Antibody side chains at the surface of a bacterial nucleotidyl transferase domain

The target is a bacterial protein containing a polymerase nucleotidyl transferase domain, and the sequence used here may cover just one domain. The site is largely helical, with adjoining loops and a strand, and it mixes hydrophobic and charged side chains.

Target sequence: MMLREQQKVNLKIILTERLKISYSEIAEFCQRWNITELALFGSVLREDFHPNSDIDILVVYDSSCQLTLSKLLDMQEELEIKFGRAVDLVEKAMIKNPYRLANILNTYQVIYAKQ

The binder is an antibody Fv with this starting sequence: VH: EVQLVQSGAEVKKPGESLKISCKGSGYTFTIRSIGWVRQMPGKGLEWMGYIRLQINLARYSEKFKVQVTISADKSISTAYLQWSSLKASDTAMYYCARIYRSYESEVYLDVWGQGTLVTVSS VL: DIVMTQTPLSLSVTPGQPASISCRSSQSLLFSDGENFLHWYLQKPGQSPQLLIYEASNRFSGVPDRFSGSGSGTDFTLKISRVEAEDVGVYYCMQLNLRSVTFGQGTKVEIK

Folding the sequences together gives this model.
């Protein structure tokens, strides 16, 4: 049993049971908001996830488009509506602490990547 | 005219519960967030948290996340700040404020309630 | 956590003279679109706060042109070109981002 196979099965369970969303819905969201990569990190990927846990999401915004704080807040609110829970949306290029970035990148799970 | 009208002053004893209100008018209440700000006597402004009204989802600053509950009743355009057990250190003025956002880049607190003075003494 | 530090904490000004208030943040408030999410509020005696300047340099509707804001990144300034009696109160800088809202300590402005 390969680690990658367990990871794919676990990710499907997270999407269907914890987030209640499909891959195609995530892809539609990313395409509409000019997101080139979307990943989960934090407790949503772990056993200590609970009803009051926030959903931690890392996005990469298309560098050819202008990201504003208002757009980022709109994205976060739309995801909160979809998930019925608080969402902590983080844009990768805006993370200034290299230790935080490294920890996220060592533990995250990519759901969407633009081809 | 956009307004936030808060409930009146409260005098309470330690250990009592309290729920104060902030009623919005002159705009579509559910499309904006409402934040709460504390000002202790003679002190500055402190952010407590806010509520995203469309989904009834509250976020708290770390200092306040176990001290208060932020909620709303959309049917009457009202947000609430609530304590289950007041302490003397909760004596303060409490403001609600609307978080304004434009489609462009503007994000700020544009409208404030008149404040609710809460006095907690034994 | 972003810390907002105002200087001075108190300012006594002769009417008609200029006033300047500094605000420093522990982290840059410059967003990727070039906007600074730093705002200035005035709380007059006995009143709730009111917005003066949004996003570092934009005067809010109805604010007299003697108020101006400047700065970027971590260092910001509010200037009053000629202080009037109605300008007394406590001035706060405030940052707002996805995660937090933080006020400076306040600068009390009095007429001397």
């Amino acid at each position: 049993m390969m680690l990658r196979e367990q990871q794919k099965v676990n990710l499907k369970i997270i999407l269907t049971e914890r987030l209640k969303i499909s891959y195609s819905e995530i892809a539609e969201f990313c395409q509409r908001w000019n997101i080139t990569e979307l990943a989960l990190f934090g407790s949503v990927l772990r056993e200590d996830f609970h009803p009051n846990s926030d959903i931690d999401i890392l996005v990469v915004y298309d560098s050819s488009c202008q990201l504003t704080l208002s757009k980022l807040l709109d994205m976060q609110e739309e995801l909160e509506i979809k998930f019925g829970r608080a969402v902590d949306l983080v844009e990768k290029a805006m993370i200034k602490n290299p230790y935080r970035l490294a920890n996220i990148l060592n533990t995250y799970q990519v759901i969407y990547a633009k081809q | 005219e956009v307004q936030l009208v808060q409930s009146g002053a409260e005098v309470k004893k330690p250990g009592e519960s309290l729920k104060i209100s902030c009623k919005g008018s002159g705009y579509t209440f559910t499309i904006r967030s409402i934040g709460w700000v504390r000002q202790m006597p003679g002190k500055g402004l402190e952010w407590m948290g806010y509520i995203r009204l469309q989904i009834n989802l509250a976020r708290y600053s770390e200092k306040f996340k176990v001290q208060v509950t932020i909620s709303a009743d959309k049917s009457i355009s009202t947000a609430y700040l609530q304590w289950s057990s007041l302490k003397a250190s909760d004596t303060a003025m409490y403001y609600c404020a609307r978080i304004y956002r434009s489609y462009e880049s503007e994000v700020y607190l544009d409208v404030w309630g008149q404040g609710t003075l809460v006095t907690v003494s034994s | 956590d972003i810390v907002m530090t105002q200087t001075p904490l108190s300012l006594s000004v002769t009417p008609g003279q200029p006033a300047s208030i500094s605000c420093r943040s522990s982290q840059s408030l410059l967003f990727s679109d070039g906007e600074n999410f730093l705002h200035w509020y005035l709380q007059k005696p006995g009143q709730s706060p009111q917005l003066l300047i949004y996003e570092a340099s934009n005067r809010f509707s109805g604010v007299p042109d003697r108020f101006s804001g400047s700065g970027s990144g971590t260092d910001f300034t509010l200037k009053i070109s000629r202080v009037e009696a109605e300008d007394v109160g406590v001035y706060y800088c405030m940052q707002l981002n996805l995660r937090s809202v933080t006020f400076g300590q306040g600068t009390k402005v009095e007429i001397k």

Binder residues are marked VH or VL, and numbering runs sequentially along each chain, not by an antibody scheme. All structures and effects come from computational assessment of the interface, not from experiment.

In the starting model, CDR-H2 lies against target Glu77, Glu80 and Ile81 and the segment that follows them. CDR-H3 covers target residues from Thr68 to Glu77, while CDR-L1 and CDR-L3 gather around target Leu69. Each step makes one replacement in the running best and is compared with it.

The first step is VL S32G in CDR-L1, where the serine only grazes target Leu67. The calculation disfavors the replacement, and the serine stays. The variant cannot be placed reliably on the target, so its contacts are unknown. Glycine may loosen a loop whose neighboring residues rest on the target.

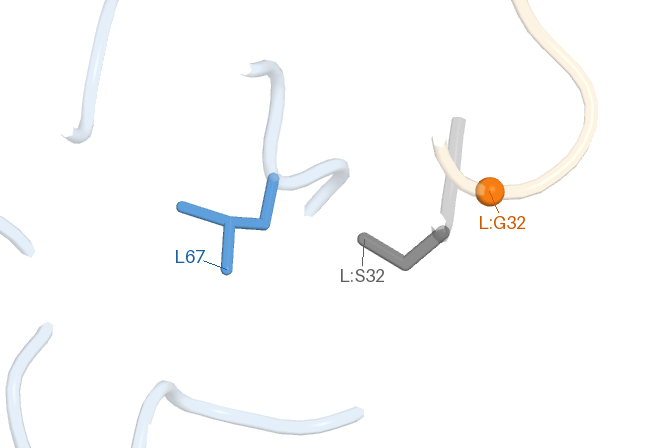
VL S32G beside target Leu67, with the old side chain in gray, the new one in orange and target residues in blue. Here and below, any dashes link polar atoms that lie close in one sampled model; the text goes by what most predictions agree on, which may be fewer bonds.

VH L57D replaces a CDR-H2 leucine that lies against target Glu80, Arg85 and Ala86. Predicted affinity falls sharply, and the starting design remains the running best. No dependable model of the complex emerges. A plausible cause is the new carboxylate, which would be costly to shield from water and would sit near the negative charge of target Glu80.

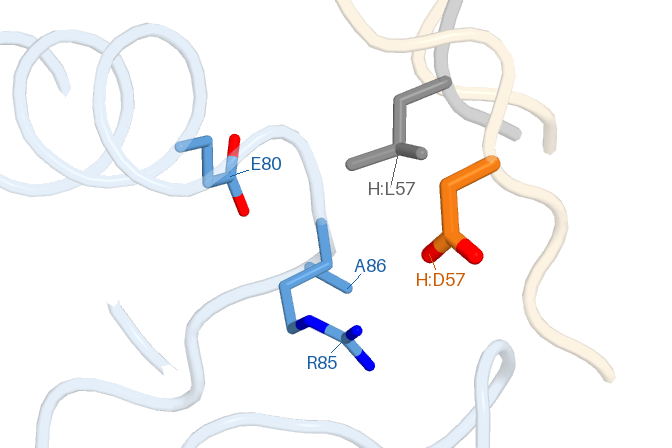
VH L57D with target Glu80, Arg85 and Ala86.

In VL D33V, the outgoing aspartate contacts target Gln66 and Thr68. The replacement is predicted to impair binding and is not kept. The binding geometry is again uncertain, but both target partners are polar, and they may suit an aspartate better than a branched hydrocarbon side chain.

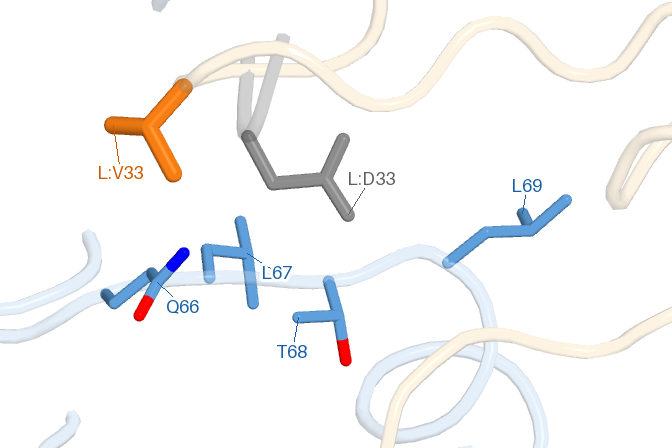
VL D33V with target Gln66, Leu67, Thr68 and Leu69.

VH R52F exchanges an arginine that rests against target Glu77 and Glu80 and forms salt bridges with both. The calculation strongly favors this step, and the variant becomes the running best. VH Phe52 lies against target Glu77 and Ile81, while VL Phe31 loses its contact with target Leu67. The ring probably gains by covering the isoleucine and the carbon portion of the glutamate. A salt bridge must repay the cost of stripping water from its charges, so even between acidic residues a nonpolar contact can be worth more.

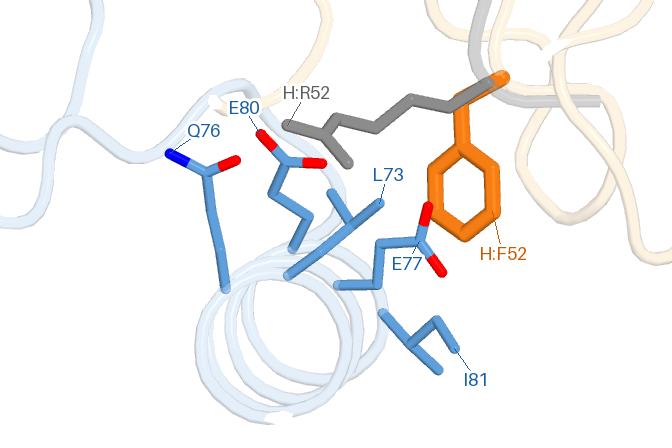
VH R52F with target Leu73, Gln76, Glu77, Glu80 and Ile81.

With VH Phe52 in place, VH L57G removes the side chain that touches target Glu80, Arg85 and Ala86. Predicted affinity is essentially unchanged, and the leucine is retained. Glycine makes no persistent contact, but VH Ile55 now reaches target Arg85, and VL Phe31 picks up target Leu67 and Met94, which may compensate. Although the backgrounds differ, this suggests that the earlier aspartate suffers more from its charge than from the missing leucine.

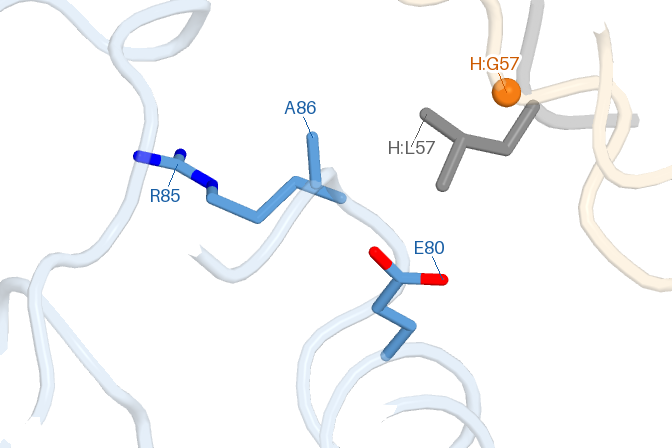
VH L57G with target Glu80, Arg85 and Ala86.

The next step is VH R59L. In the model of the running best, this arginine forms a salt bridge with target Asp54 and touches target Ala86. Leucine is strongly disfavored by the calculation, so the arginine stays. The variant has no reliable placement on the target. In the starting model the same arginine pairs with target Glu80 and Asp88, so its value may lie in offering a long, positive side chain to an acidic area, even though its exact partner is uncertain.

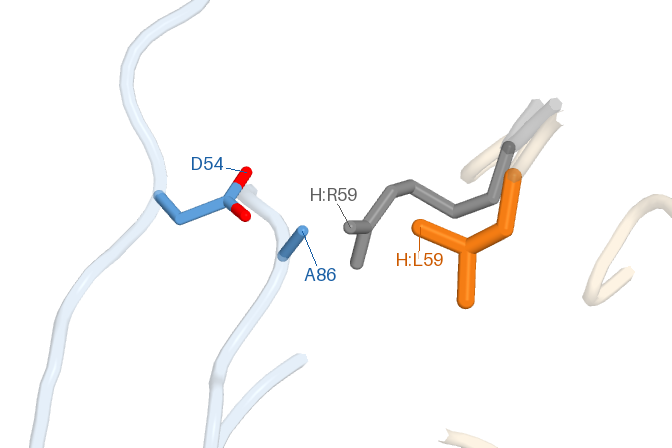
VH R59L laid onto the earlier design's pose, with target Asp54 and Ala86.

VL F37I puts a smaller, branched side chain in place of a ring that contacts target Leu69. This is predicted to improve binding, and it is carried forward alongside VH R52F. The isoleucine still meets target Leu69. Elsewhere in the loop, VL Phe31 gains contact with target Leu67 and Met94, and VL Asp33 with target Gln66. The reduced bulk may let CDR-L1 settle more closely on the target.

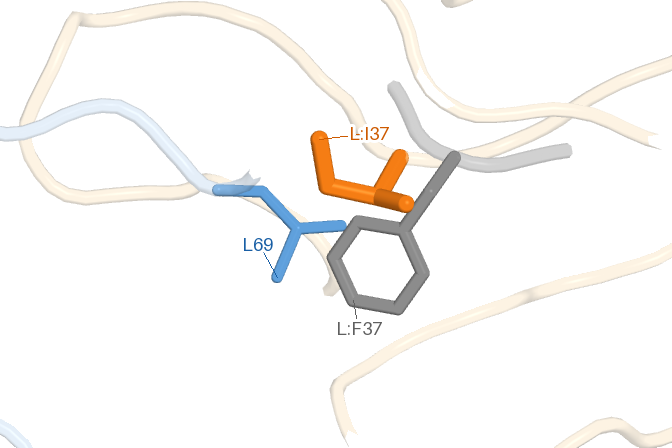
VL F37I with target Leu69.

VH F52R restores the original arginine where the ring now covers target Glu77 and Ile81. Predicted affinity falls steeply, and phenylalanine is kept. The arginine touches target Glu77 and forms a salt bridge with it, but neither it nor VH Gln54 now contacts target Ile81. This supports the inference that covering the isoleucine matters more at this position than pairing charges.

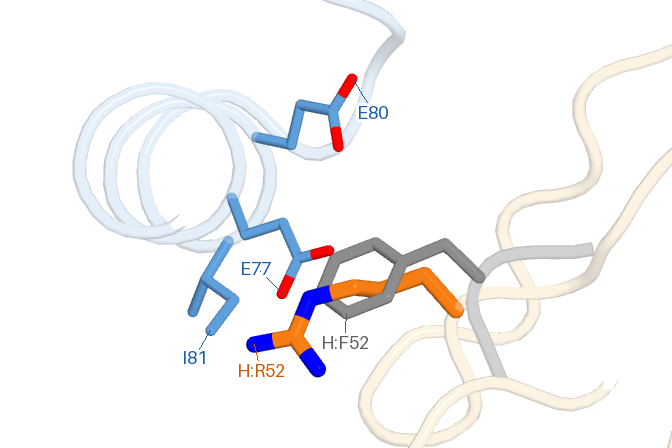
VH F52R with target Glu77, Glu80 and Ile81.

Nearby, VH I55Q replaces an isoleucine that sits against target Glu80, Ile81 and Gly84. The step is predicted to impair binding severely and is set aside. Glutamine keeps only the contact with target Ile81. VH Leu57 also loses target Ala86, and VL Phe31 loses target Leu67 and Met94. A flexible, polar side chain probably fits the end of this helix less well, and the distant losses hint at a shift of the whole Fv.

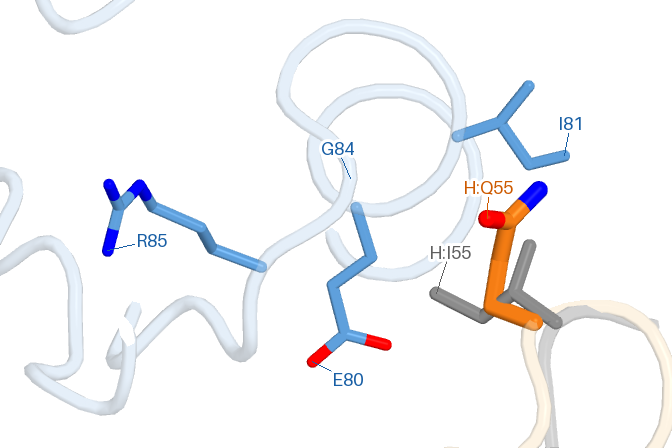
VH I55Q with target Glu80, Ile81, Gly84 and Arg85.

In CDR-H3, VH V107W enlarges a residue that touches target Leu69, Ser70 and Leu73. The calculation disfavors it by a wide margin, leaving the running best as it is. Of those partners, tryptophan retains only Leu73. VH Glu106 now contacts target Leu69 and hydrogen bonds to the backbone of target Ser70, but VH Gln54 parts from target Ile81 and VH Ser105 from target Thr68. The indole appears too large for the space and may force the interface to rearrange.

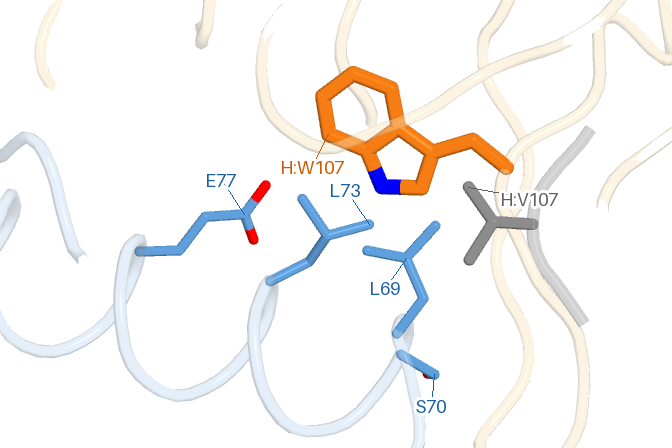
VH V107W with target Leu69, Ser70, Leu73 and Glu77.

VH V107M offers target Leu69, Ser70 and Leu73 an unbranched side chain in place of the same valine. Predicted affinity falls, so valine remains. Methionine reaches both leucines but not the serine, and VH Arg59 gains a salt bridge with target Asp88. Taken with the tryptophan result, this suggests that hydrophobicity alone is not enough and that the compact shape of valine matters.

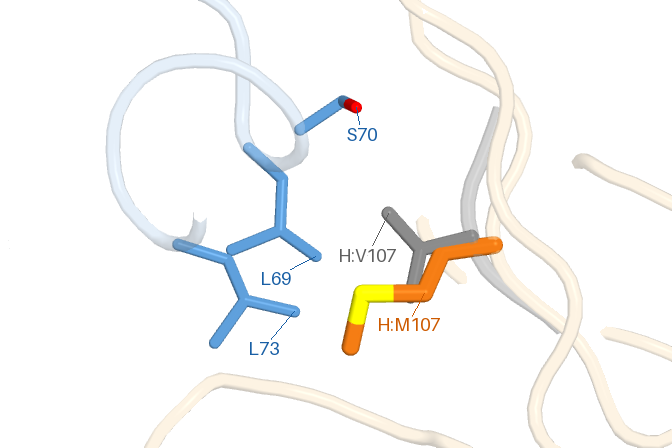
VH V107M with target Leu69, Ser70 and Leu73.

VH F52Y adds a hydroxyl to the ring that lies on target Glu77 and Ile81. Tyrosine is disfavored by the calculation and is not adopted. It holds on to target Glu77 but loses Ile81, perhaps because the ring moves to accommodate the hydroxyl. Both arginine and tyrosine thus lack the isoleucine contact that phenylalanine makes.

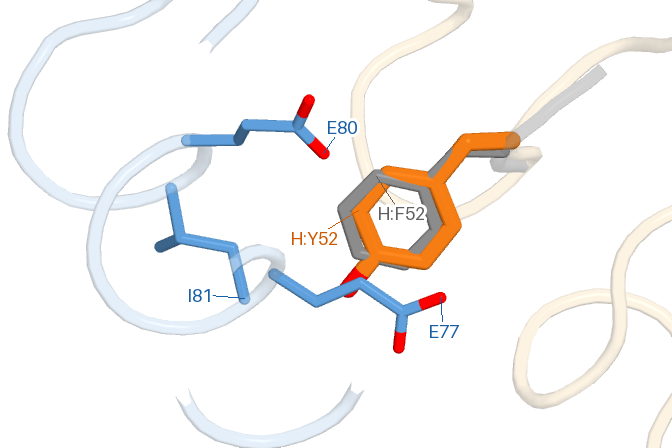
VH F52Y with target Glu77, Glu80 and Ile81.

VH Q54E turns an amide that contacts target Ile81 into an acid of nearly the same shape. Predicted affinity rises, and this variant becomes the running best. Glutamate touches the same isoleucine, so the contacts do not explain the gain.

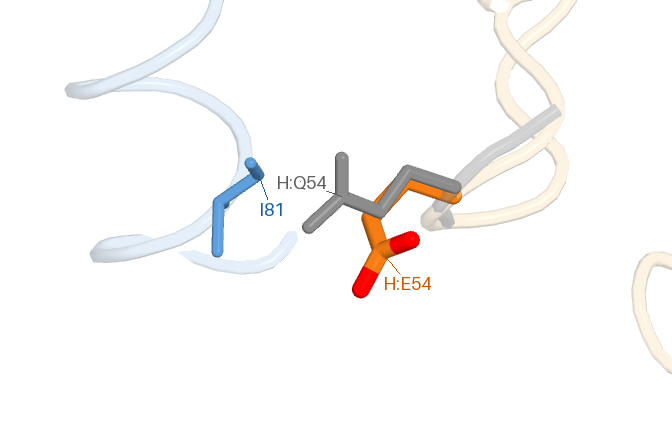
VH Q54E with target Ile81.

VH S105L replaces a CDR-H3 serine that rests on target Thr68. The replacement is predicted to impair binding, and the serine is kept. Leucine only brushes target Thr68 and Ser70, and the salt bridges that VH Arg32 makes with target Asp74 and Glu77 in the running best disappear. The larger side chain may fit this polar spot poorly and displace the neighboring loops.

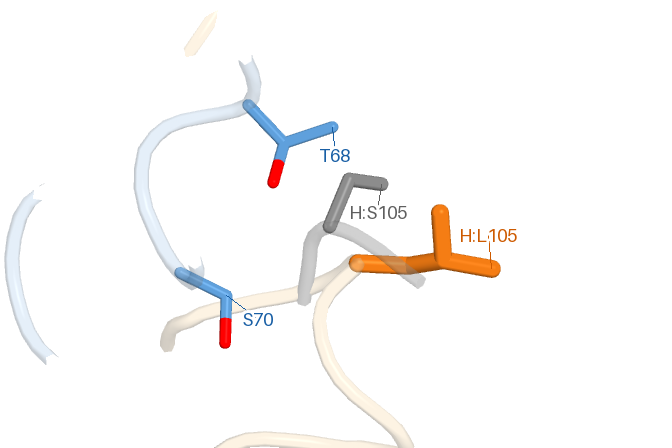
VH S105L with target Thr68 and Ser70.

The best design overall carries VH R52F, VH Q54E and VL F37I. The calculation strongly favors it over the start, and its interface is predicted with confidence.

Final sequence: VH: EVQLVQSGAEVKKPGESLKISCKGSGYTFTIRSIGWVRQMPGKGLEWMGYIFLEINLARYSEKFKVQVTISADKSISTAYLQWSSLKASDTAMYYCARIYRSYESEVYLDVWGQGTLVTVSS VL: DIVMTQTPLSLSVTPGQPASISCRSSQSLLFSDGENILHWYLQKPGQSPQLLIYEASNRFSGVPDRFSGSGSGTDFTLKISRVEAEDVGVYYCMQLNLRSVTFGQGTKVEIK

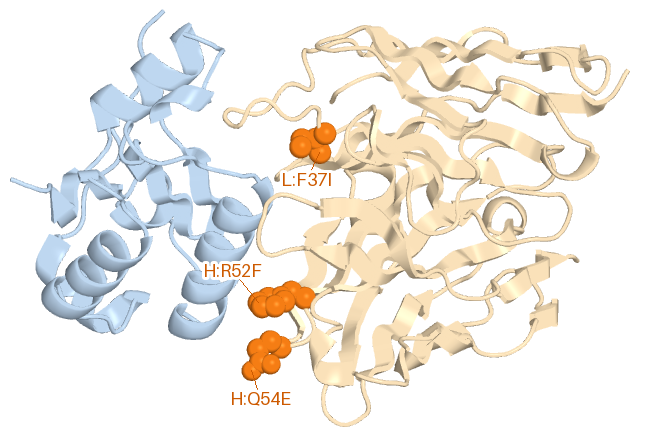
The whole final complex, with the target in pale blue, the binder in pale orange and the side chains that differ from the start as orange spheres.

The predictions favor a binder that covers the target's exposed hydrophobic side chains with closely fitting partners. Around target Ile81, this means phenylalanine at VH 52 and isoleucine at VH 55, with glutamate preferred to glutamine at VH 54. Around target Leu69 and Leu73, it means compact, branched residues: valine at VH 107 and isoleucine at VL 37. VL Phe31 and VL Leu98 also cover this patch in the model, though neither is varied.

The value of charge depends on position. The calculation favors arginine over leucine at VH 59, which in the final model pairs with target Glu80 and hydrogen bonds to the backbone of target Val87. VH Arg32 and VH Arg101, both untested, pair with target Asp74 and Glu77. Along the target loop from Gln66 to Thr68, the predictions favor keeping the small polar residues VL Ser32, VL Asp33 and VH Ser105.

VH 57 tolerates the loss of its side chain, but an aspartate there is strongly disfavored. The predictions also argue against arginine or tyrosine at VH 52, glutamine at VH 55, added bulk at VH 107, glycine at VL 32, and the hydrophobic replacements tried at VH 59, VH 105 and VL 33.